User: The target is an anti-sigma factor antagonist from Streptomycetaceae: MHTLSVAITRQHDTVVLHPRGDVDHDSAPALTGVLEELDQSWRSLAVDLSSVPFMDSAGLHALLSLERRCRDRGVPLTLTGVGEQPGRLLELVGLAEFFTVAG

The starting antibody Fv is: VH: EVQLVQSGAEVKKPGESLKISCKGSGYTSEYAQIGWVRQMPGKGLEWMGIILPGKSSIRYSPSFQGQVTISADKSITTAYLQWSSLKASDTAMYYCARLDFSPDIYTWHWGQGTLVTVSS VL: DIVMTQTPLSSPVTLGQPASISCRSSQSLVFSENLTALYWLQQRPGQPPRLLIYEASNRFSGVPDRFSGSGAGTDFTLKISRVEAEDVGVYYCMQTLQYPHTFGGGTKVEIK

Predicted complex (target, then binder):
Amino acid sequence: MHTLSVAITRQHDTVVLHPRGDVDHDSAPALTGVLEELDQSWRSLAVDLSSVPFMDSAGLHALLSLERRCRDRGVPLTLTGVGEQPGRLLELVGLAEFFTVAG
Amino acid sequence: EVQLVQSGAEVKKPGESLKISCKGSGYTSEYAQIGWVRQMPGKGLEWMGIILPGKSSIRYSPSFQGQVTISADKSITTAYLQWSSLKASDTAMYYCARLDFSPDIYTWHWGQGTLVTVSS
Amino acid sequence: DIVMTQTPLSSPVTLGQPASISCRSSQSLVFSENLTALYWLQQRPGQPPRLLIYEASNRFSGVPDRFSGSGAGTDFTLKISRVEAEDVGVYYCMQTLQYPHTFGGGTKVEIK
Repeated sequence: MHTLSVAITRQHDTVVLHPRGDVDHDSAPALTGVLEELDQSWRSLAVDLSSVPFMDSAGLHALLSLERRCRDRGVPLTLTGVGEQPGRLLELVGLAEFFTVAG
Repeated sequence: EVQLVQSGAEVKKPGESLKISCKGSGYTSEYAQIGWVRQMPGKGLEWMGIILPGKSSIRYSPSFQGQVTISADKSITTAYLQWSSLKASDTAMYYCARLDFSPDIYTWHWGQGTLVTVSS
Repeated sequence: DIVMTQTPLSSPVTLGQPASISCRSSQSLVFSENLTALYWLQQRPGQPPRLLIYEASNRFSGVPDRFSGSGAGTDFTLKISRVEAEDVGVYYCMQTLQYPHTFGGGTKVEIK
């Protein structure tokens, strides 16, 4: 595959997305597109960014799209494993306290 | 298209309170950071402070900490700047500015300004 | 705080001639290889500021190509290749790499 792969795991009612690689203009649709393949039974979403070394603004928009989808369903979104560059980008654009971040 | 519309000009006396507003529109308004900039007559631009989405954190520039209050509606669609007791030295033009982003760029957008005149 | 120093303070220019404005930051403004947190603004007489250049070198939509930004790290330049009457005003550099954001002192461009 190109530069991003997205694995999906499920722990009870939580779906966990595991992107691996950069989330940028070319790859961001692969991340958001996985929600189209999920059934309607999940009650929370987590995105494990520990294998994402780089994000640009398209990656930020992908995370915001996921957050909006979760908010519309009334379920929480959590980010985990936020690396140095993605964390610095969130801080630069003023979104560091917008997302729920664990671990 | 991003538009920032500020409340109208104000003429006040020292000691009075004042609250001015900046209303934004556009796709990302609830995710944007928005701030206030002062321009004293004949002077340059100075950041006063910025409000961030989420927990509505406010980052004041040091010289404005404790001098004004910055606030916003929950979605940061409308931001406010307020004084509890105006001074003649608060006479200035006040601009709001908002950081928007398209997929690949980060750009700052400016309101039309609110003139505040404080005199006896 | 990041200090932004602009020179000159005033730039009187003959119509049709170039103008060059310098901005120096007290710290590097590079966020990443492809992103420098430096902006140029134009303020015409009696008007609010407007964005000219974002990320050091990119012209904003609707900005004429006679405006160009260059530089990296701590030293930045705004050039106007042929000054027109509508270019009269004050130009500011601005950094947004860290809080508080800060402006340069401004450079007045005027026709002599």

Reply: Every structure and outcome here is a computed prediction, untested by experiment.

User: Number each chain sequentially, with H: and L: for the antibody's heavy and light chains and no prefix for the target. Would a candidate with tyrosine in place of L:Phe31 bind less well than the start?

Reply: No, it is predicted to bind about as well, so the start stays. In this CDR-L1 position, phenylalanine lies against Arg88, Leu89 and Leu92, with a backbone hydrogen bond to Arg88. Tyrosine keeps only Leu92, though a new hydrogen bond from L:Ser32 to Gln85 may compensate.

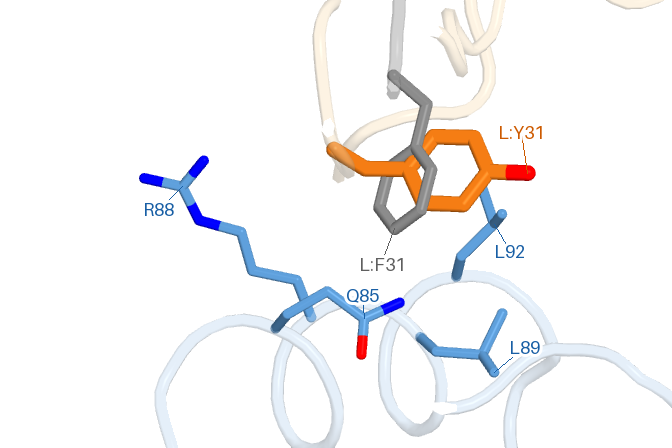
Tyrosine (orange) in place of L:Phe31 (gray), with the target's Gln85, Arg88, Leu89 and Leu92 in blue. Each close-up shows one of several predicted models, with close polar atoms joined by dashes; the text follows the consensus of the predictions, so the two can differ.

User: How does phenylalanine in place of L:Tyr99 fare?

Reply: About equally in the prediction, and it is not kept. The CDR-L3 tyrosine only grazes Glu91, Leu92 and Gly94, and phenylalanine makes no lasting contact, so the hydroxyl seems dispensable.

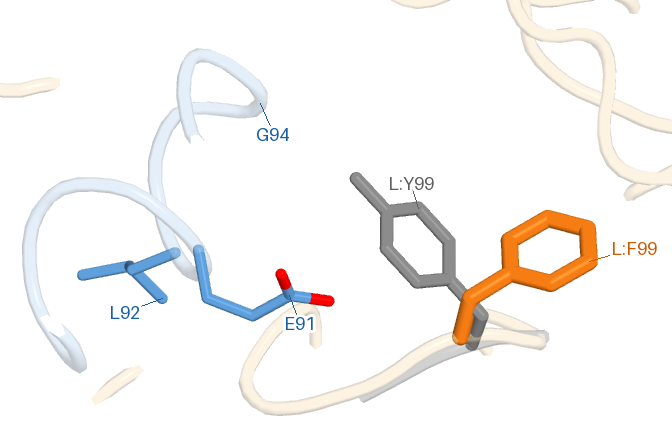
Phenylalanine in place of L:Tyr99, with Glu91, Leu92 and Gly94.

User: Is the binder worse with phenylalanine in place of H:Gly54?

Reply: No, predicted binding is about the same, and glycine stays. It brushes Glu97 and Phe98 from CDR-H2. The ring reaches Arg71 and Phe98, but H:Pro53 leaves Gly94, perhaps cancelling the gain.

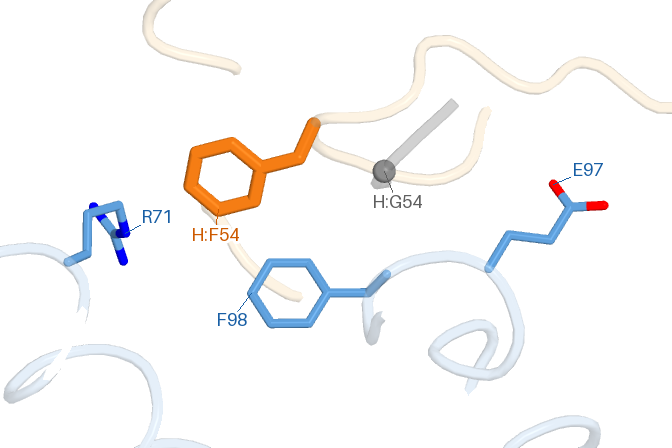
Phenylalanine in place of H:Gly54, with Arg71, Glu97 and Phe98.

User: Would tyrosine in place of H:Phe101 weaken binding?

Reply: Yes, it is predicted to. This CDR-H3 phenylalanine rests against His61, Leu64 and Leu95, with a backbone hydrogen bond to His61. The tyrosine candidate cannot be placed reliably, so a mismatch between its hydroxyl and the leucines is only an inference.

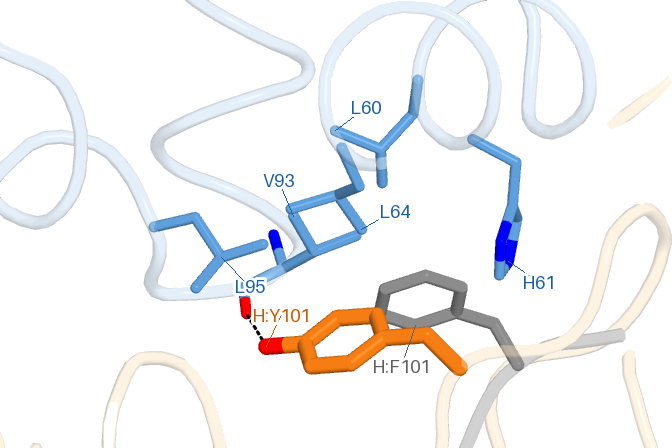
Tyrosine in place of H:Phe101, with Leu60, His61, Leu64, Val93 and Leu95.

User: How does serine in place of H:Phe101 compare?

Reply: It is predicted to fare worse, and its pose is also uncertain. A small polar side chain probably cannot cover the greasy surface that phenylalanine occupies.

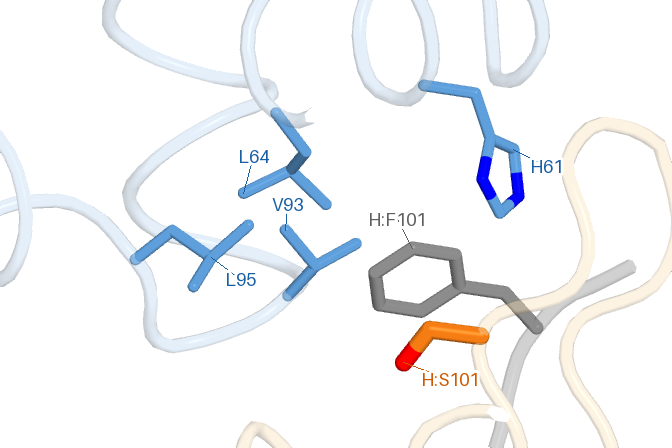
Serine in place of H:Phe101, overlaid on the earlier pose, with His61, Leu64, Val93 and Leu95.

User: Is the binder worse with glycine in place of H:Ile105?

Reply: No, it is predicted to bind better and becomes the best design so far. Either residue only skims the target's Ser57. Elsewhere, H:Tyr31 gains a hydrogen bond to Glu67 and H:Asp104 escapes the like charge of Asp56, although H:Glu30 loses its salt bridge to Arg68. Glycine may let CDR-H3 settle more comfortably.

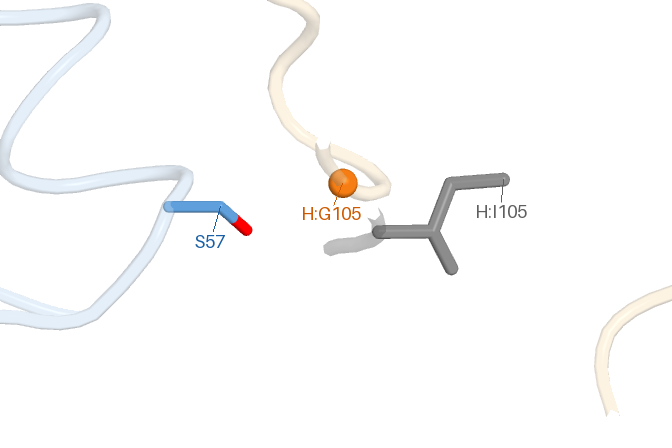
Glycine in place of H:Ile105, with the target's Ser57.

User: Would a candidate with serine in place of H:Gly54 bind less well than that design?

Reply: No, it is predicted to bind far better, and the edit carries forward. Serine hardly meets Phe98, so its own contacts do not explain the gain. The effect may be indirect: H:Glu30 now rests on Arg71 and Phe98, and H:Gln33 on Gly94, while other contacts, including the Glu67 hydrogen bond, disappear.

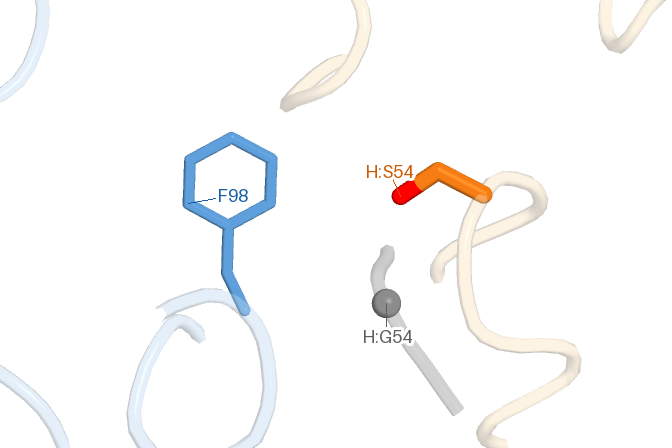
Serine in place of H:Gly54, with Phe98 and the old binder overlaid on the new pose.

User: How does threonine in place of H:Phe101 fare?

Reply: Far worse, by prediction. Phenylalanine now covers Leu60, Leu64, Val93 and Leu95, a hydrophobic patch that the smaller, polar threonine scarcely reaches. Hydrogen bonds from H:Gln33 to Val93 and H:Pro103 to Ala58 also go, suggesting that this position steadies the wider interface.

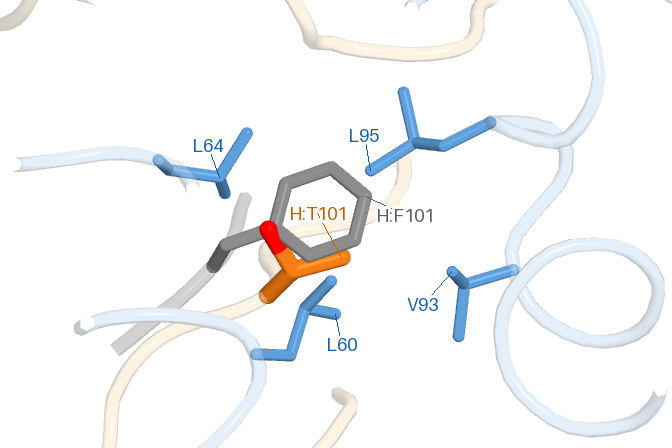
Threonine in place of H:Phe101, with Leu60, Leu64, Val93 and Leu95.

User: Is the binder worse with leucine in place of H:Pro103?

Reply: Yes, predicted binding is far worse. Proline nestles against Ala58 and His61, with backbone hydrogen bonds to the target's Ser57 and Ala58. Leucine retains only the packing against Ala58. Proline's rigid ring probably holds CDR-H3 in shape for those bonds.

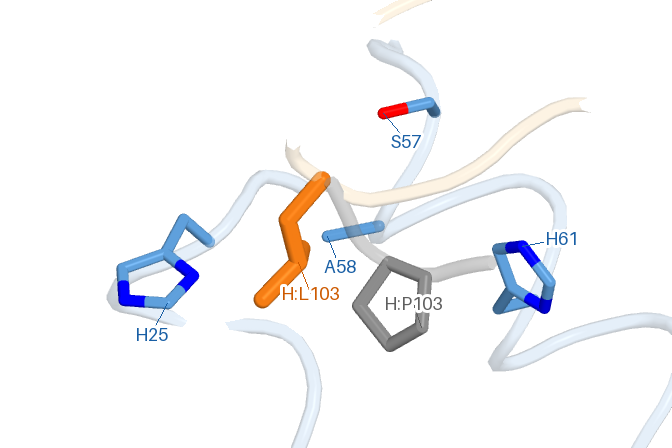
Leucine in place of H:Pro103, with the target's His25, Ser57, Ala58 and His61.

User: Would arginine in place of H:Glu30 weaken binding?

Reply: Yes, by a large predicted margin. The CDR-H1 glutamate lies against Arg71 and Phe98. Arginine forms a salt bridge with Glu67, but loses Phe98 and brings positive charge beside Arg71, which likely outweighs the bridge.

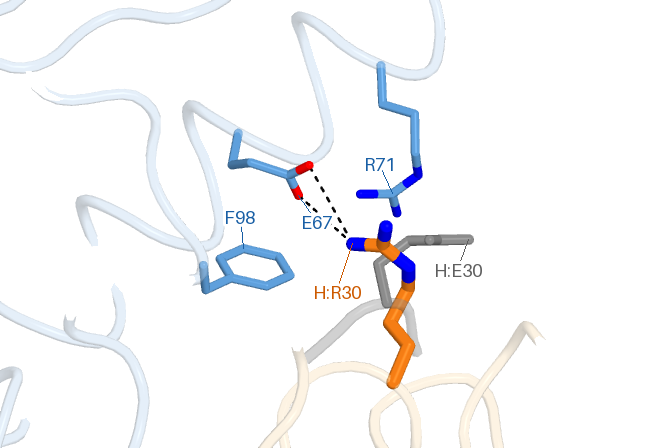
Arginine in place of H:Glu30, with Glu67, Arg71 and Phe98.

User: How does aspartate in place of H:Ser57 fare?

Reply: It is computed to fare far worse. The CDR-H2 serine hydrogen-bonds to Glu97, whereas aspartate makes little contact, plausibly because the acids repel. H:Glu30 and H:Lys55 also lose hold of Phe98.

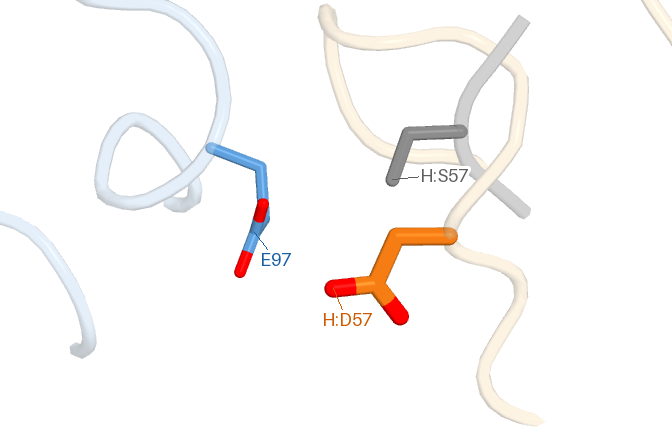
Aspartate in place of H:Ser57, with Glu97.

User: Is the binder worse with isoleucine in place of H:Phe101?

Reply: No, it is predicted to bind better and becomes the best design so far. Isoleucine covers the same Leu60, Leu64, Val93 and Leu95, while H:Tyr31 gains Leu95 and H:Leu99 gains Val93. A compact, wholly nonpolar side chain may let these neighbours close in.

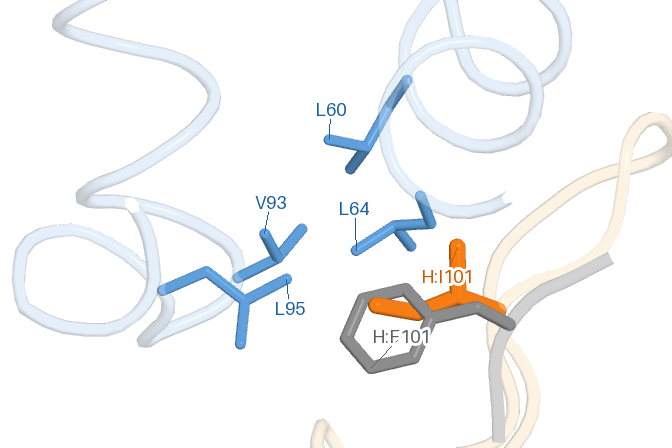
Isoleucine in place of H:Phe101, with Leu60, Leu64, Val93 and Leu95.

User: Would a candidate with asparagine in place of H:Ser57 bind less well?

Reply: No, it is expected to bind about as well, and serine stays. Asparagine gives up the Glu97 hydrogen bond at little cost, suggesting that aspartate suffers mainly from its charge.

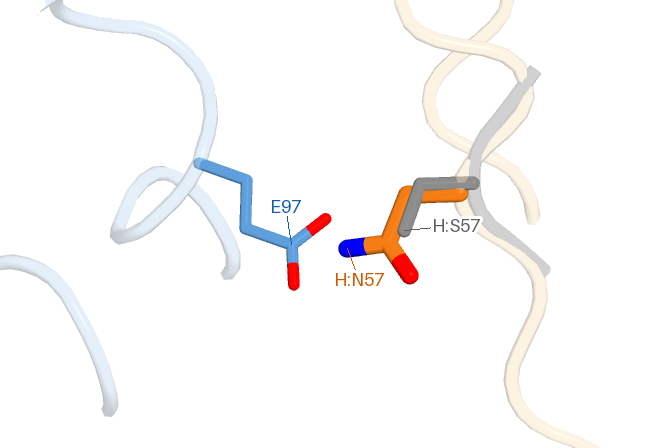
Asparagine in place of H:Ser57, with Glu97.

User: How does leucine in place of H:Ile101 compare?

Reply: It fares worse in the prediction. Leucine keeps Leu64, Val93 and Leu95 but misses Leu60, and H:Gly105 loses its backbone hydrogen bond to the target's Ser57. The side chains are isomers, so the branch point appears to matter.

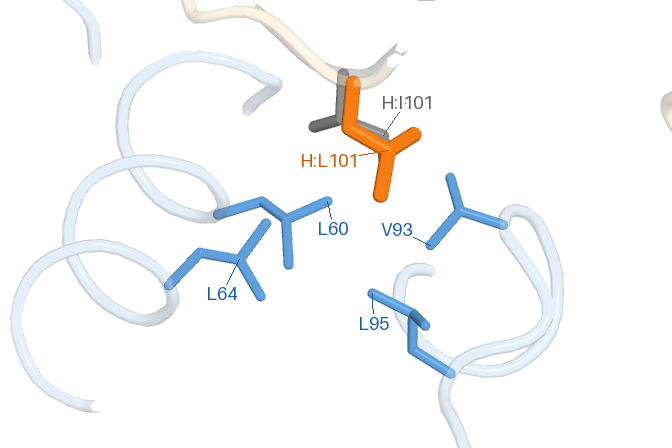
Leucine in place of H:Ile101, with Leu60, Leu64, Val93 and Leu95.

User: Is the binder worse with aspartate in place of H:Lys55?

Reply: Yes, modelled binding is far worse. The CDR-H2 lysine lies along Glu97 and Phe98, and aspartate holds neither. The binder shifts, pulling H:Glu30 off Arg71 and Phe98. A short acid probably both lacks the reach and repels Glu97.

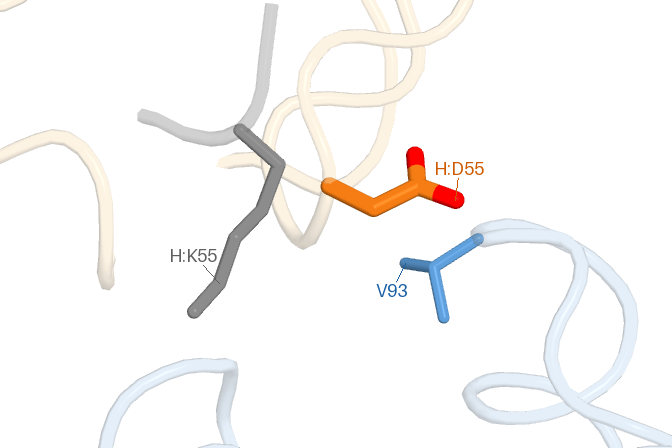
Aspartate in place of H:Lys55, with Val93 and the old binder overlaid on the new pose.

User: Would tryptophan in place of H:Tyr27 weaken binding?

Reply: No, predicted binding is similar, and tyrosine stays. It leans on Arg68 from CDR-H1, while tryptophan finds no stable partner, so that contact seems to contribute little.

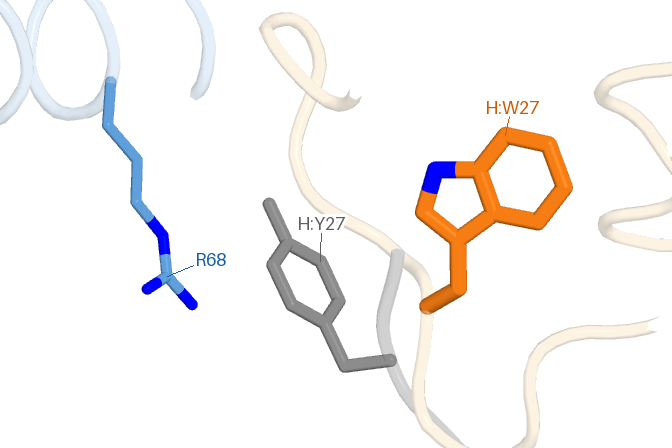
Tryptophan in place of H:Tyr27, with Arg68.

User: How does tyrosine in place of H:Gly105 fare?

Reply: Worse, by prediction. Glycine's backbone hydrogen bond to the target's Ser57 gives way to a glancing contact. As with isoleucine here, bulk seems to hinder the loop's fit.

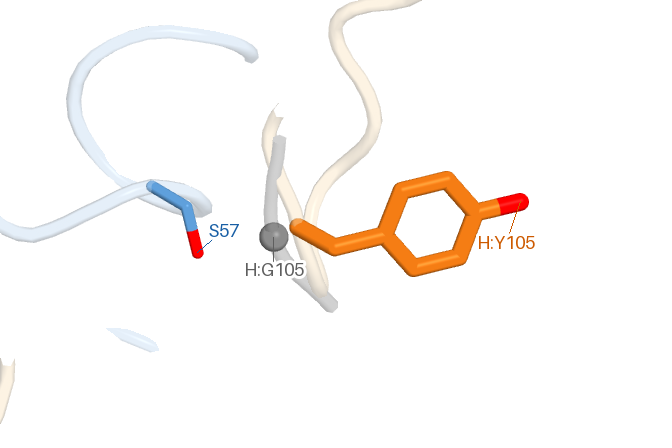
Tyrosine in place of H:Gly105, with the target's Ser57.

User: Is the binder worse with aspartate in place of H:Tyr27?

Reply: No, it is predicted to bind about the same, and is not kept. Aspartate stays against Arg68 and adds a salt bridge and a backbone hydrogen bond. However, H:Tyr31 loses Leu95 and H:Pro103 loses its hydrogen bond with Ala58, possibly offsetting the gain.

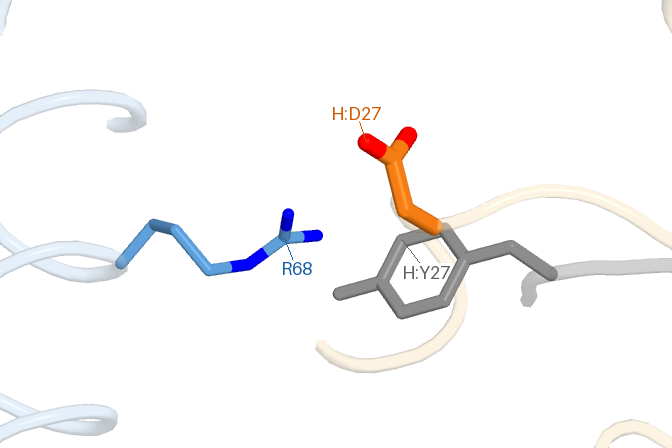
Aspartate in place of H:Tyr27, with Arg68.

User: Which candidate is best overall?

Reply: The one with serine in place of H:Gly54, isoleucine in place of H:Phe101 and glycine in place of H:Ile105. It has a confidently modelled interface and is predicted to bind far better than the start: VH: EVQLVQSGAEVKKPGESLKISCKGSGYTSEYAQIGWVRQMPGKGLEWMGIILPSKSSIRYSPSFQGQVTISADKSITTAYLQWSSLKASDTAMYYCARLDISPDGYTWHWGQGTLVTVSS VL: DIVMTQTPLSSPVTLGQPASISCRSSQSLVFSENLTALYWLQQRPGQPPRLLIYEASNRFSGVPDRFSGSGAGTDFTLKISRVEAEDVGVYYCMQTLQYPHTFGGGTKVEIK

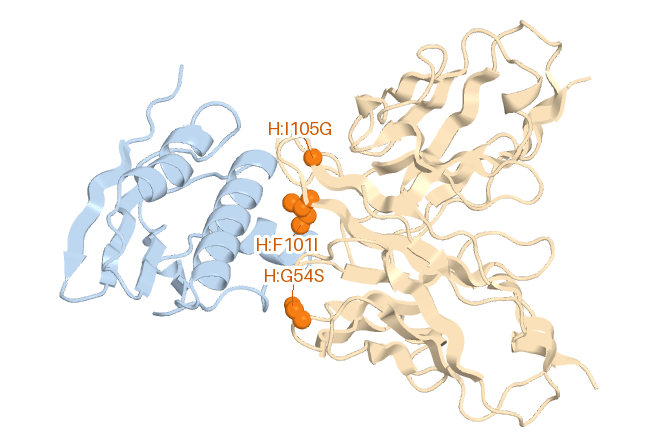
The final complex, with the target pale blue, the binder pale orange and side chains that differ from the start as orange spheres.

User: What does this target want from a binder?

Reply: The predictions favor a nonpolar, beta-branched H:Ile101 on Leu60, Leu64, Val93 and Leu95, supported by rigid H:Pro103 and tiny H:Gly105 near the target's Ser57 and Ala58. Around Arg71, Glu97 and Phe98, they favor acidic H:Glu30, small H:Ser54, long, basic H:Lys55 and a neutral polar residue such as H:Ser57. Aromatic H:Tyr31, H:Tyr106 and L:Phe31 extend the packing, though only the last is varied here.

They disfavor polar residues replacing H:Ile101, or even leucine there, along with leucine replacing H:Pro103, bulk replacing H:Gly105, acids facing Glu97 and positive charge beside Arg71.